# Mutating a minibinder against a putative plasmid killer protein

An arginine projects from a helix of the target, offering a binder both a positively charged tip and a long hydrocarbon stem. It belongs to the putative plasmid maintenance system killer protein of Advenella mimigardefordensis, and it shares the site with lysines, acidic residues and a loop carrying leucine and tryptophan.

Target sequence: MIKSFIHKGLKKFFETGSTAGISAVHAKKLSRMLAVLDELSDIAELNGLWNCHQLIGDRFAQWSLTVSGNWRITFEFENSNVFLVNYEDYH

Starting minibinder, 68 residues: QPSPEAMERFLEKMREDLSDDDDEEAIEQAAGGGGGSPAGRARRAYLRLRIKAALFRVLFRQFLRALQ

Modelled complex:
Amino acid sequence: MIKSFIHKGLKKFFETGSTAGISAVHAKKLSRMLAVLDELSDIAELNGLWNCHQLIGDRFAQWSLTVSGNWRITFEFENSNVFLVNYEDYH
Amino acid sequence: QPSPEAMERFLEKMREDLSDDDDEEAIEQAAGGGGGSPAGRARRAYLRLRIKAALFRVLFRQFLRALQ
């Protein structure tokens, strides 16, 4: 279950389908990614999907999915729950 | 109660999103070196169903929210 978001526009998109706070070009892929995250039981279910990997250094608690180009969905995962979902331009 | 227009828009969005080929590229990556093996085929079939079922649930929830 997704329990929290950092990105407000992404939260609104997940709850309502409104693309006002996100890139419309990414909307279809974001919808699928968020749907899978909301049902995630084990992080291993994402193995190989959307280049899922754990971040390093200060961000070691976070996981990353590739949306397109440099754009990522990042999140924390604990006990079948997903937290702090963000949509960010990764450089 | 859903209007005919609202129901039609929901069904069209479902058709569009469930038929998108982006899932196939991600599924091929996740299935990795499984190739044409029974295990590889099973994982791809599982991922296809998993993604589409999850997407249906979210889109349907959004549709119901829009009716309120």
């Amino acid at each position: 279950m997704i329990k929290s978001f950092i990105h407000k526009g992404l939260k609104k998109f997940f709850e309502t389908g409104s693309t006002a706070g996100i890139s419309a070009v990414h909307a279809k892929k974001l919808s699928r990614m968020l749907a899978v995250l909301d049902e995630l039981s084990d992080i291993a279910e994402l193995n190989g999907l959307w280049n899922c990997h754990q971040l390093i250094g200060d961000r070691f608690a976070q996981w990353s999915l590739t949306v397109s180009g440099n754009w990522r969905i990042t999140f924390e995962f604990e006990n079948s729950n997903v937290f702090l979902v963000n949509y960010e331009d990764y450089h | 109660q859903p209007s005919p227009e609202a129901m039609e828009r929901f069904l069209e969005k479902m058709r569009e999103d469930l038929s998108d080929d982006d899932d196939e590229e991600a599924i091929e990556q996740a299935a990795g070196g499984g190739g044409g093996s029974p295990a590889g085929r099973a994982r791809r079939a599982y991922l296809r169903l998993r993604i589409k079922a999850a997407l249906f649930r979210v889109l349907f929830r959004q549709f119901l929210r829009a009716l309120q």

That arginine is target R32, and at the start it meets binder residues D20, D23, I51 and L55. The binder's third helix supplies most of the interface, while its second helix lies against target loop residues G48, L49 and W50.

All structures here are computed, and each mutation's effect is inferred from the predicted interface rather than measured. Every variant is made from the running best and compared with it, and a mutation is carried forward only if predicted binding improves.

## A26L

Predicted binding is weaker than for the starting design. Binder A26, in the second helix, rests against target W50, and leucine reaches target L49 as well. Elsewhere, binder L55 and Q62 gain contacts, but A30 loses target G48 and I51 loses target R32. The bulkier side chain may win its new contact at the expense of the surrounding fit.

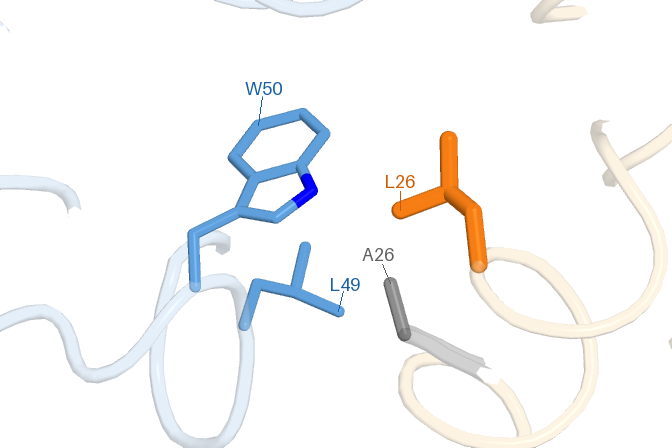
A26L is shown with the old side chain in gray, the new one in orange, and target L49 and W50 in blue. Here and below, any dashes link polar atoms that lie close in one sampled model; the text counts only contacts that most of the models share.

## L55V

This mutation leaves predicted binding essentially unchanged. From the third helix, binder L55 lies across target S31 and R32. The shorter valine keeps only R32, and binder R65 loses its contact with target E15. Neither lost contact appears essential.

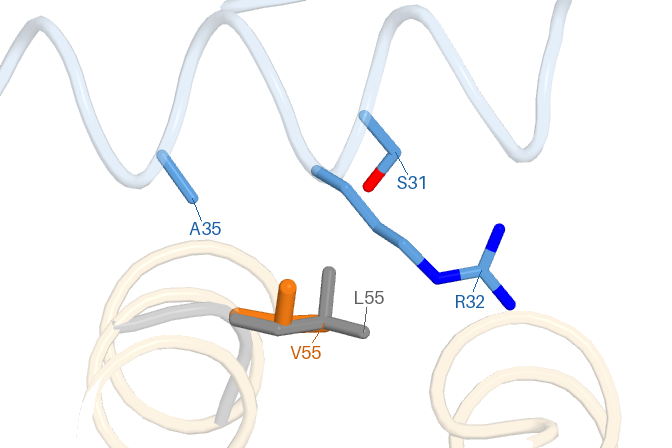
L55V is shown with target S31, R32 and A35.

## Q62M

Predicted affinity is lower. Binder Q62, late in the third helix, hydrogen bonds to the backbone of target F13 and F14 and touches T16. Methionine keeps the T16 contact but has no amide to make those bonds. Their loss is the likely cost, despite new binder contacts with target K28 and L49.

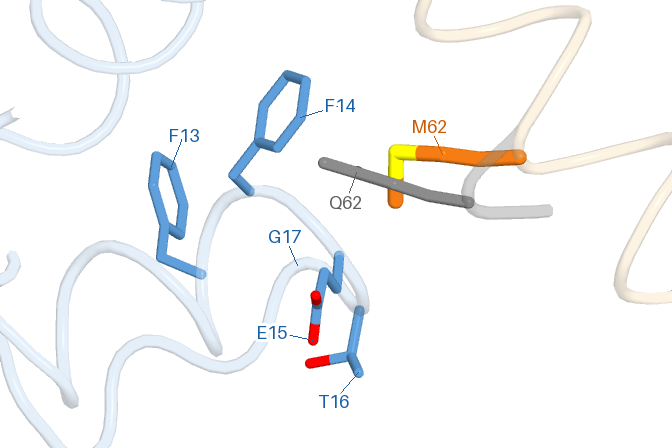
Q62M appears beside target residues F13 through G17.

## D23Y

Tyrosine here is expected to hurt. Binder D23, in the second helix, forms a salt bridge with target R32. The aromatic ring still lies against the arginine but cannot pair with its charge, and binder L55 also loses touch with R32. This suggests that contact alone is a poor substitute for the carboxylate.

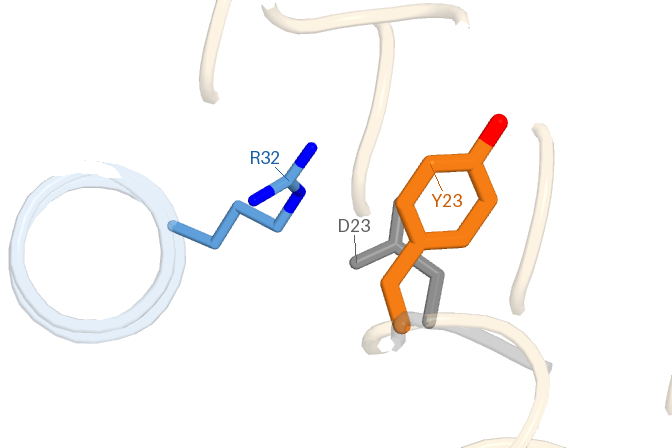
D23Y is shown next to target R32.

## D22S

Predicted binding is improved, and D22S joins the running best. Binder D22, in the loop before the second helix, has no consistent target contact, and serine only grazes target R32. The gains lie elsewhere: binder E16 forms a salt bridge with target K28, and binder A54 meets target V36. A small neutral residue may let this acidic loop settle more favorably, so even a position with little direct contact can matter.

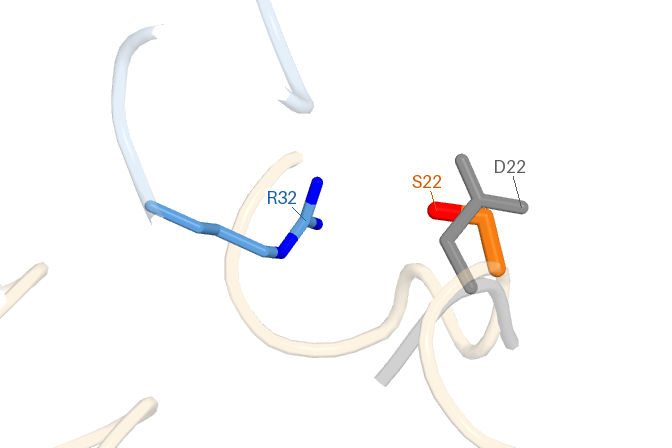
D22S is drawn with target R32.

## I51V

The variant is predicted to bind far worse. In the running best, binder I51 reaches from the third helix to target R32, V36 and W50. Valine, just one carbon smaller, retains only R32. Isoleucine probably fills a hydrophobic space between the target's helix and loop that valine cannot span.

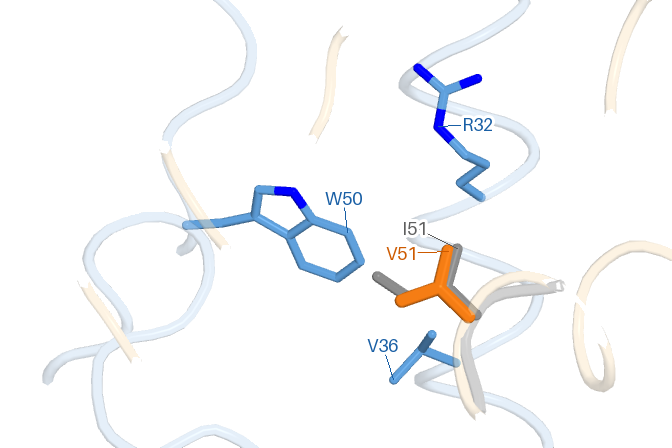
I51V is shown among target R32, V36 and W50.

## D17Y

Predicted affinity is higher, making D17Y+D22S the running best. Binder D17, in the first helix, only brushes target K28 and R32. Tyrosine lies against target K28 and S31, and binder D20 gains a salt bridge to K28. The ring plausibly gives the lysine's hydrocarbon stem a broad surface to rest on. That seems to outweigh losses in the third helix, including hydrogen bonds from binder R43 and R50 to the target backbone.

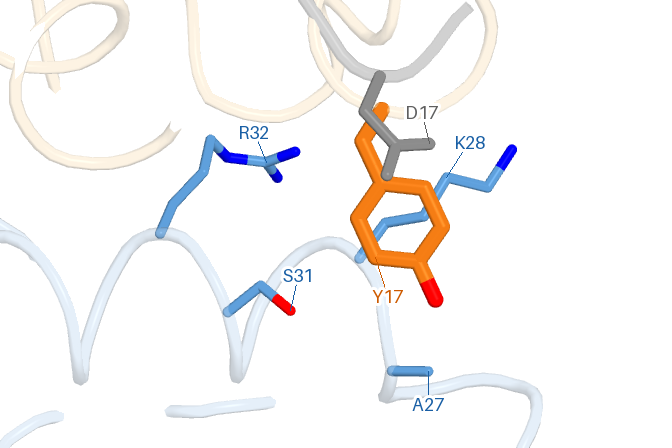
D17Y appears with target A27, K28, S31 and R32.

## E16S

Predicted binding holds about level, so the running best keeps E16. This first-helix glutamate touches target K28 and forms a salt bridge with it. Serine offers a hydrogen bond instead, and binder D20 also loses its bridge to K28. A neutral polar partner appears adequate here.

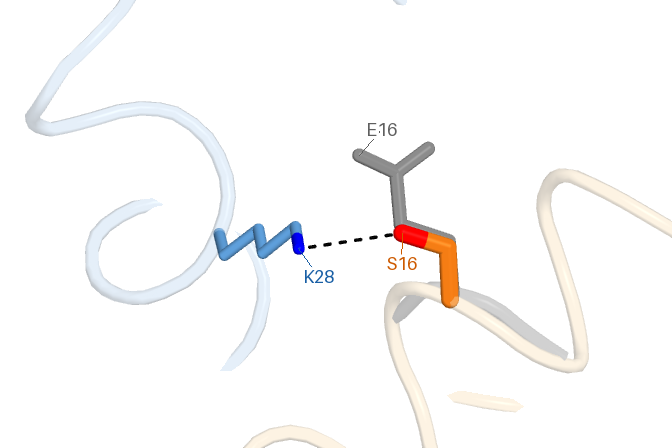
E16S is shown beside target K28.

## I27M

Predicted binding is much weaker. Binder I27, in the second helix, has only marginal contact with target L49. Methionine engages L49 more fully, and binder R43 and R50 gain hydrogen bonds to the target backbone. However, binder A30 loses L49 and binder D20 loses target K28. The branched isoleucine may matter mainly for positioning its own helix.

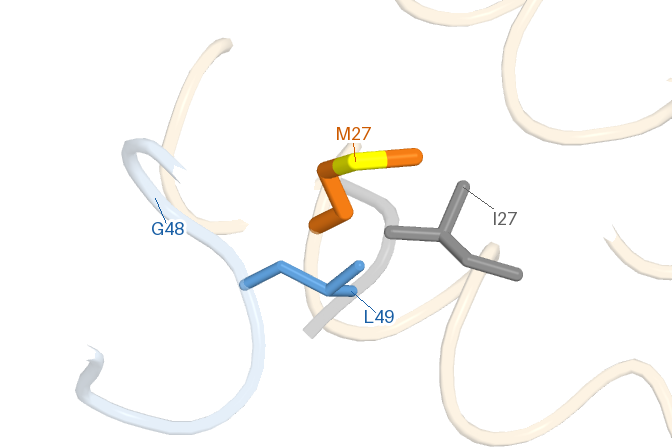
I27M is drawn with target G48 and L49.

## D23G

Glycine sharply reduces predicted binding. In the running best, binder D23 forms salt bridges with target K29 and R32, lies against R32 and W50, and hydrogen bonds to W50. Glycine keeps none of this, and new bonds from the binder backbone to R32 do not compensate. Together with D23Y, the result points to a need for aspartate's charge and hydrogen bonding.

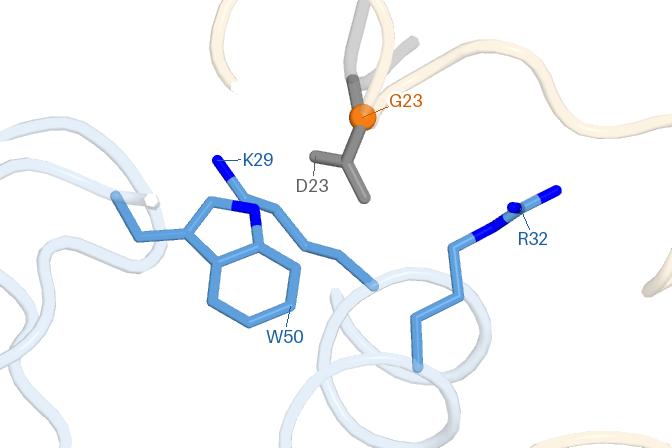
D23G is shown with target K29, R32 and W50.

## I27G

Predicted affinity is far lower. Removing the side chain costs little direct contact, only a light touch on target L49. Yet binder S22 loses the hydrogen bond it now makes to target R32, and binder D23 lets go of target W50. As with methionine, the losses spread to other residues, which supports a structural role for I27.

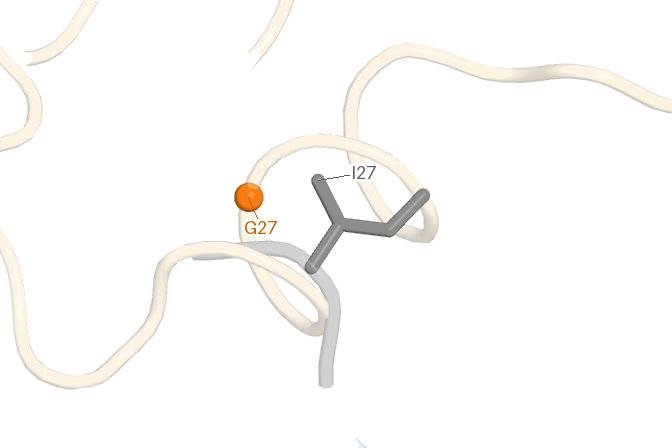
I27G is shown with the old binder laid onto the new pose and no target residue near enough to draw.

## R50P

This mutation is expected to hurt greatly. Binder R50 forms a salt bridge with target E45, whereas proline makes no lasting target contact. Proline also lacks the backbone hydrogen that a helix needs, so it may strain the third helix. This variant cannot separate the two effects.

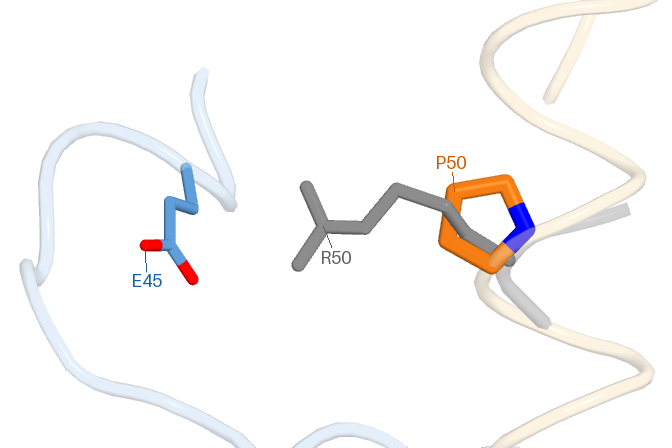
R50P appears with target E45.

## R65N

Predicted affinity is about the same. Near the end of the third helix, binder R65 touches target E15 and hydrogen bonds to its backbone. Asparagine hardly reaches E15, while binder R50 adds contact with target E45. This edge of the interface seems to contribute little.

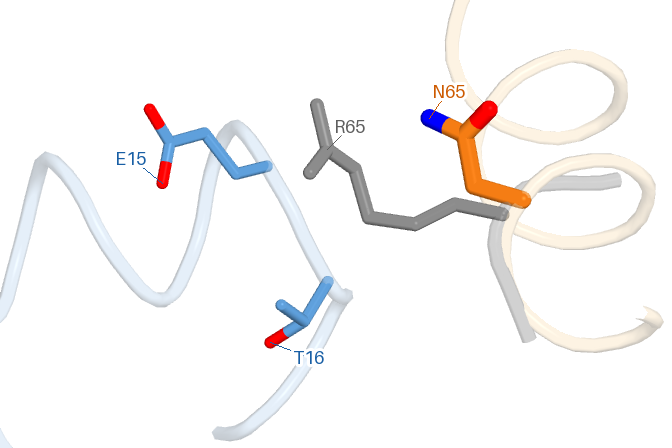
R65N is drawn beside target E15 and T16.

## S22D

Restoring the original aspartate weakens predicted binding. In the binder loop, serine's hydrogen bond to target R32 gives way to close contact and a salt bridge, but binder E16 and D20 both lose their bridges to target K28. This mirrors D22S and suggests that aspartate here interferes with how its neighbors engage K28. A new salt bridge has to be weighed against what it displaces.

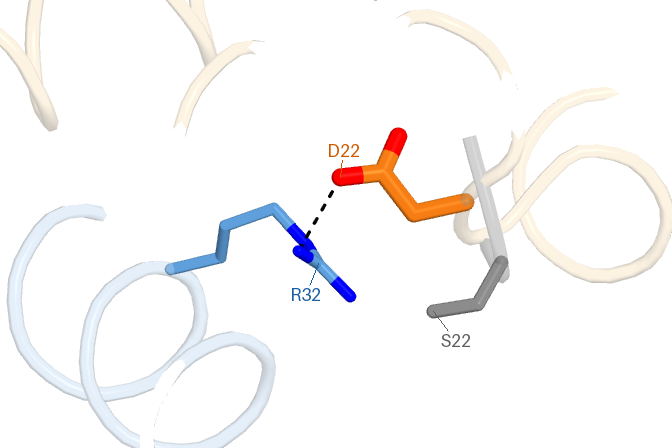
S22D is shown with target R32.

## A26Q

Predicted binding is about unchanged. In the running best, binder A26 only skims target G48, L49 and W50. Glutamine rests against W50 and hydrogen bonds to its backbone. The cost of ordering a flexible polar side chain and stripping away its water may cancel that gain.

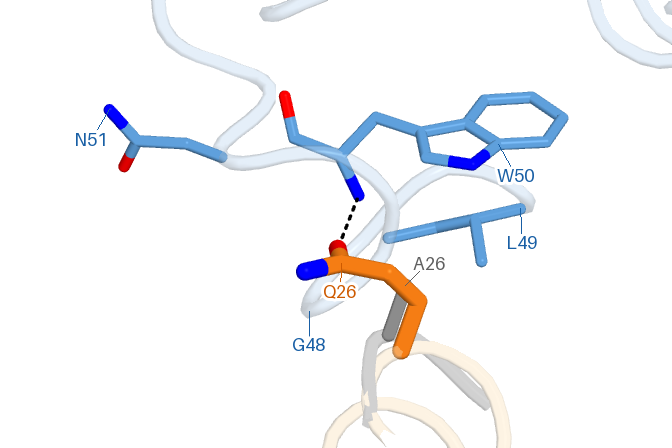
A26Q appears alongside target G48, L49, W50 and N51.

## A26E

With glutamate, the design is predicted to bind much worse. It replaces alanine's light contacts with firmer contact on target W50, but lacks the backbone bond made by glutamine. Since the similarly sized glutamine is tolerated, charge is the likelier problem, perhaps through partial burial or repulsion from binder D23. Leucine also lacked that bond, so a larger residue here may need it to break even.

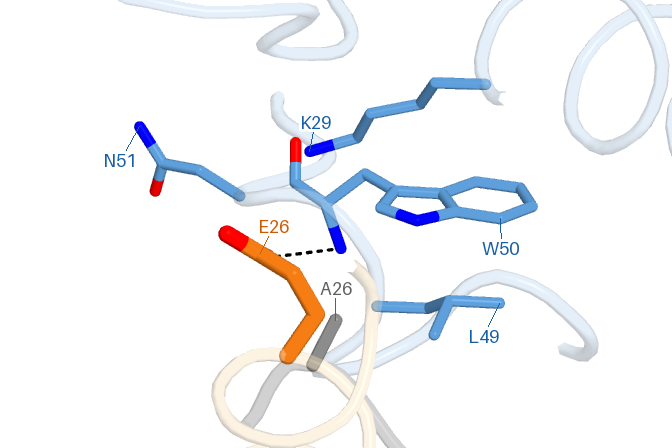
A26E is shown with target K29, L49, W50 and N51.

## Q29F

Predicted binding is reduced. Binder Q29, in the second helix, scarcely reaches target G48, while phenylalanine lies against it. No other contact changes, so the contacts do not explain the result.

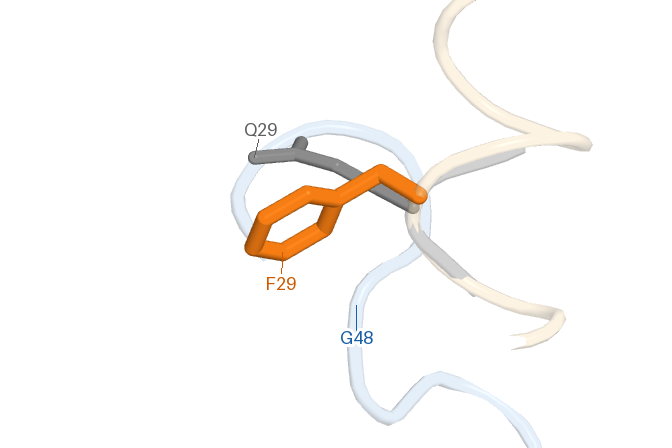
Q29F is drawn next to target G48.

## V58H

Predicted binding is stronger, and V58H is carried forward. Valine and histidine both contact target F14 and A35 from the third helix. With histidine, binder R43 and R50 regain hydrogen bonds to the backbone of target N47 and E39, respectively. Binder I51 also picks up target W50, although binder A54 loses target E39. The flat ring may suit F14 and seat the helix better.

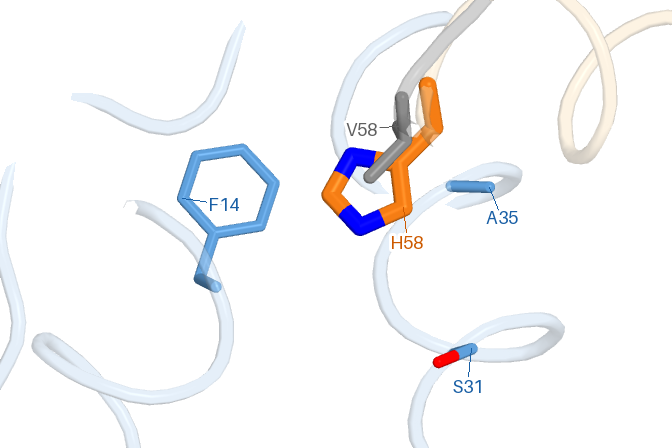
V58H is shown with target F14, S31 and A35.

## S22A

Predicted affinity is lower than for the new running best. Alanine lacks the hydroxyl with which binder S22 hydrogen bonds to target R32, leaving only faint contact. Binder D23 also loses its salt bridge to target K29. Serine's advantage therefore seems to involve its hydroxyl as well as its lack of charge.

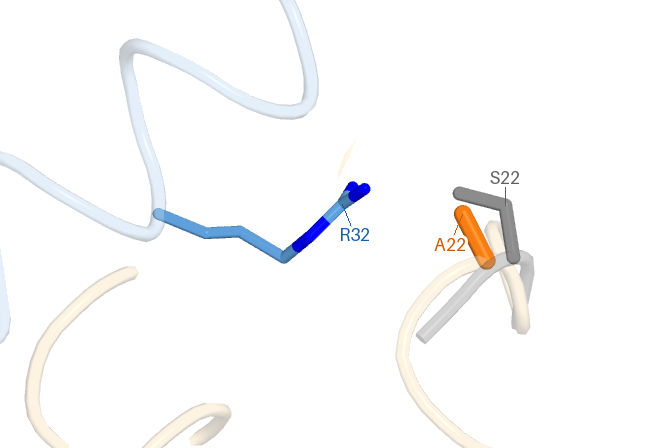
S22A appears beside target R32.

## The overall best: D17Y+D22S+V58H

This design is predicted to bind far better than the starting one, and its interface is modelled with confidence.

Final sequence: QPSPEAMERFLEKMREYLSDDSDEEAIEQAAGGGGGSPAGRARRAYLRLRIKAALFRHLFRQFLRALQ

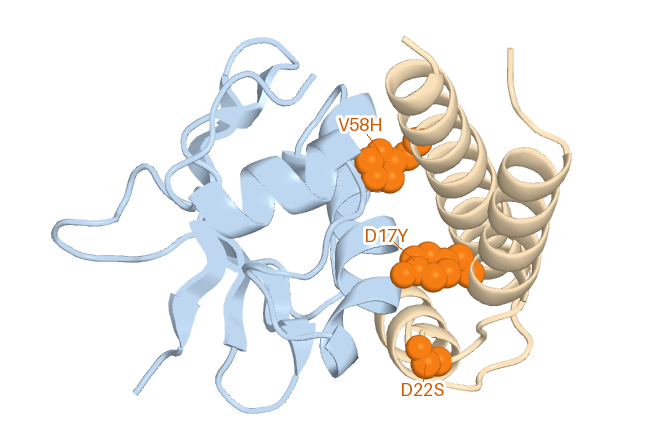
The whole final complex is shown with the target in pale blue, the binder in pale orange, and the side chains of D17Y+D22S+V58H as orange spheres.

## What this target wants from a binder

The predictions favor a close fit around target R32 and W50. Binder position 23 needs aspartate to pair with target K29 and R32 and bond to W50, while position 51 needs isoleucine's reach to target V36 and W50. Isoleucine at binder position 27 appears to support this arrangement. Serine is preferred at binder position 22, and rings are favored at 17 and 58: tyrosine against target K28 and S31, and histidine against target F14 and A35.

Along the third helix, the predictions favor keeping binder R50 opposite target E45, and binder Q62 bonded to the backbone of target F13 and F14. Binder R57 and R61 complement the acidic patch at target D38 and E39, although neither is tested. Binder positions 16, 55 and 65 each tolerate the smaller residue tried.

Changes expected to hurt include proline at binder position 50, glycine or tyrosine at 23, glycine or methionine at 27, valine at 51 and methionine at 62. The predictions also disfavor aspartate or alanine at 22, leucine or glutamate at 26, and phenylalanine at 29. None of the larger side chains directed from the second helix toward the target loop improves predicted binding, so an added contact is best judged together with its effect on the rest of the interface.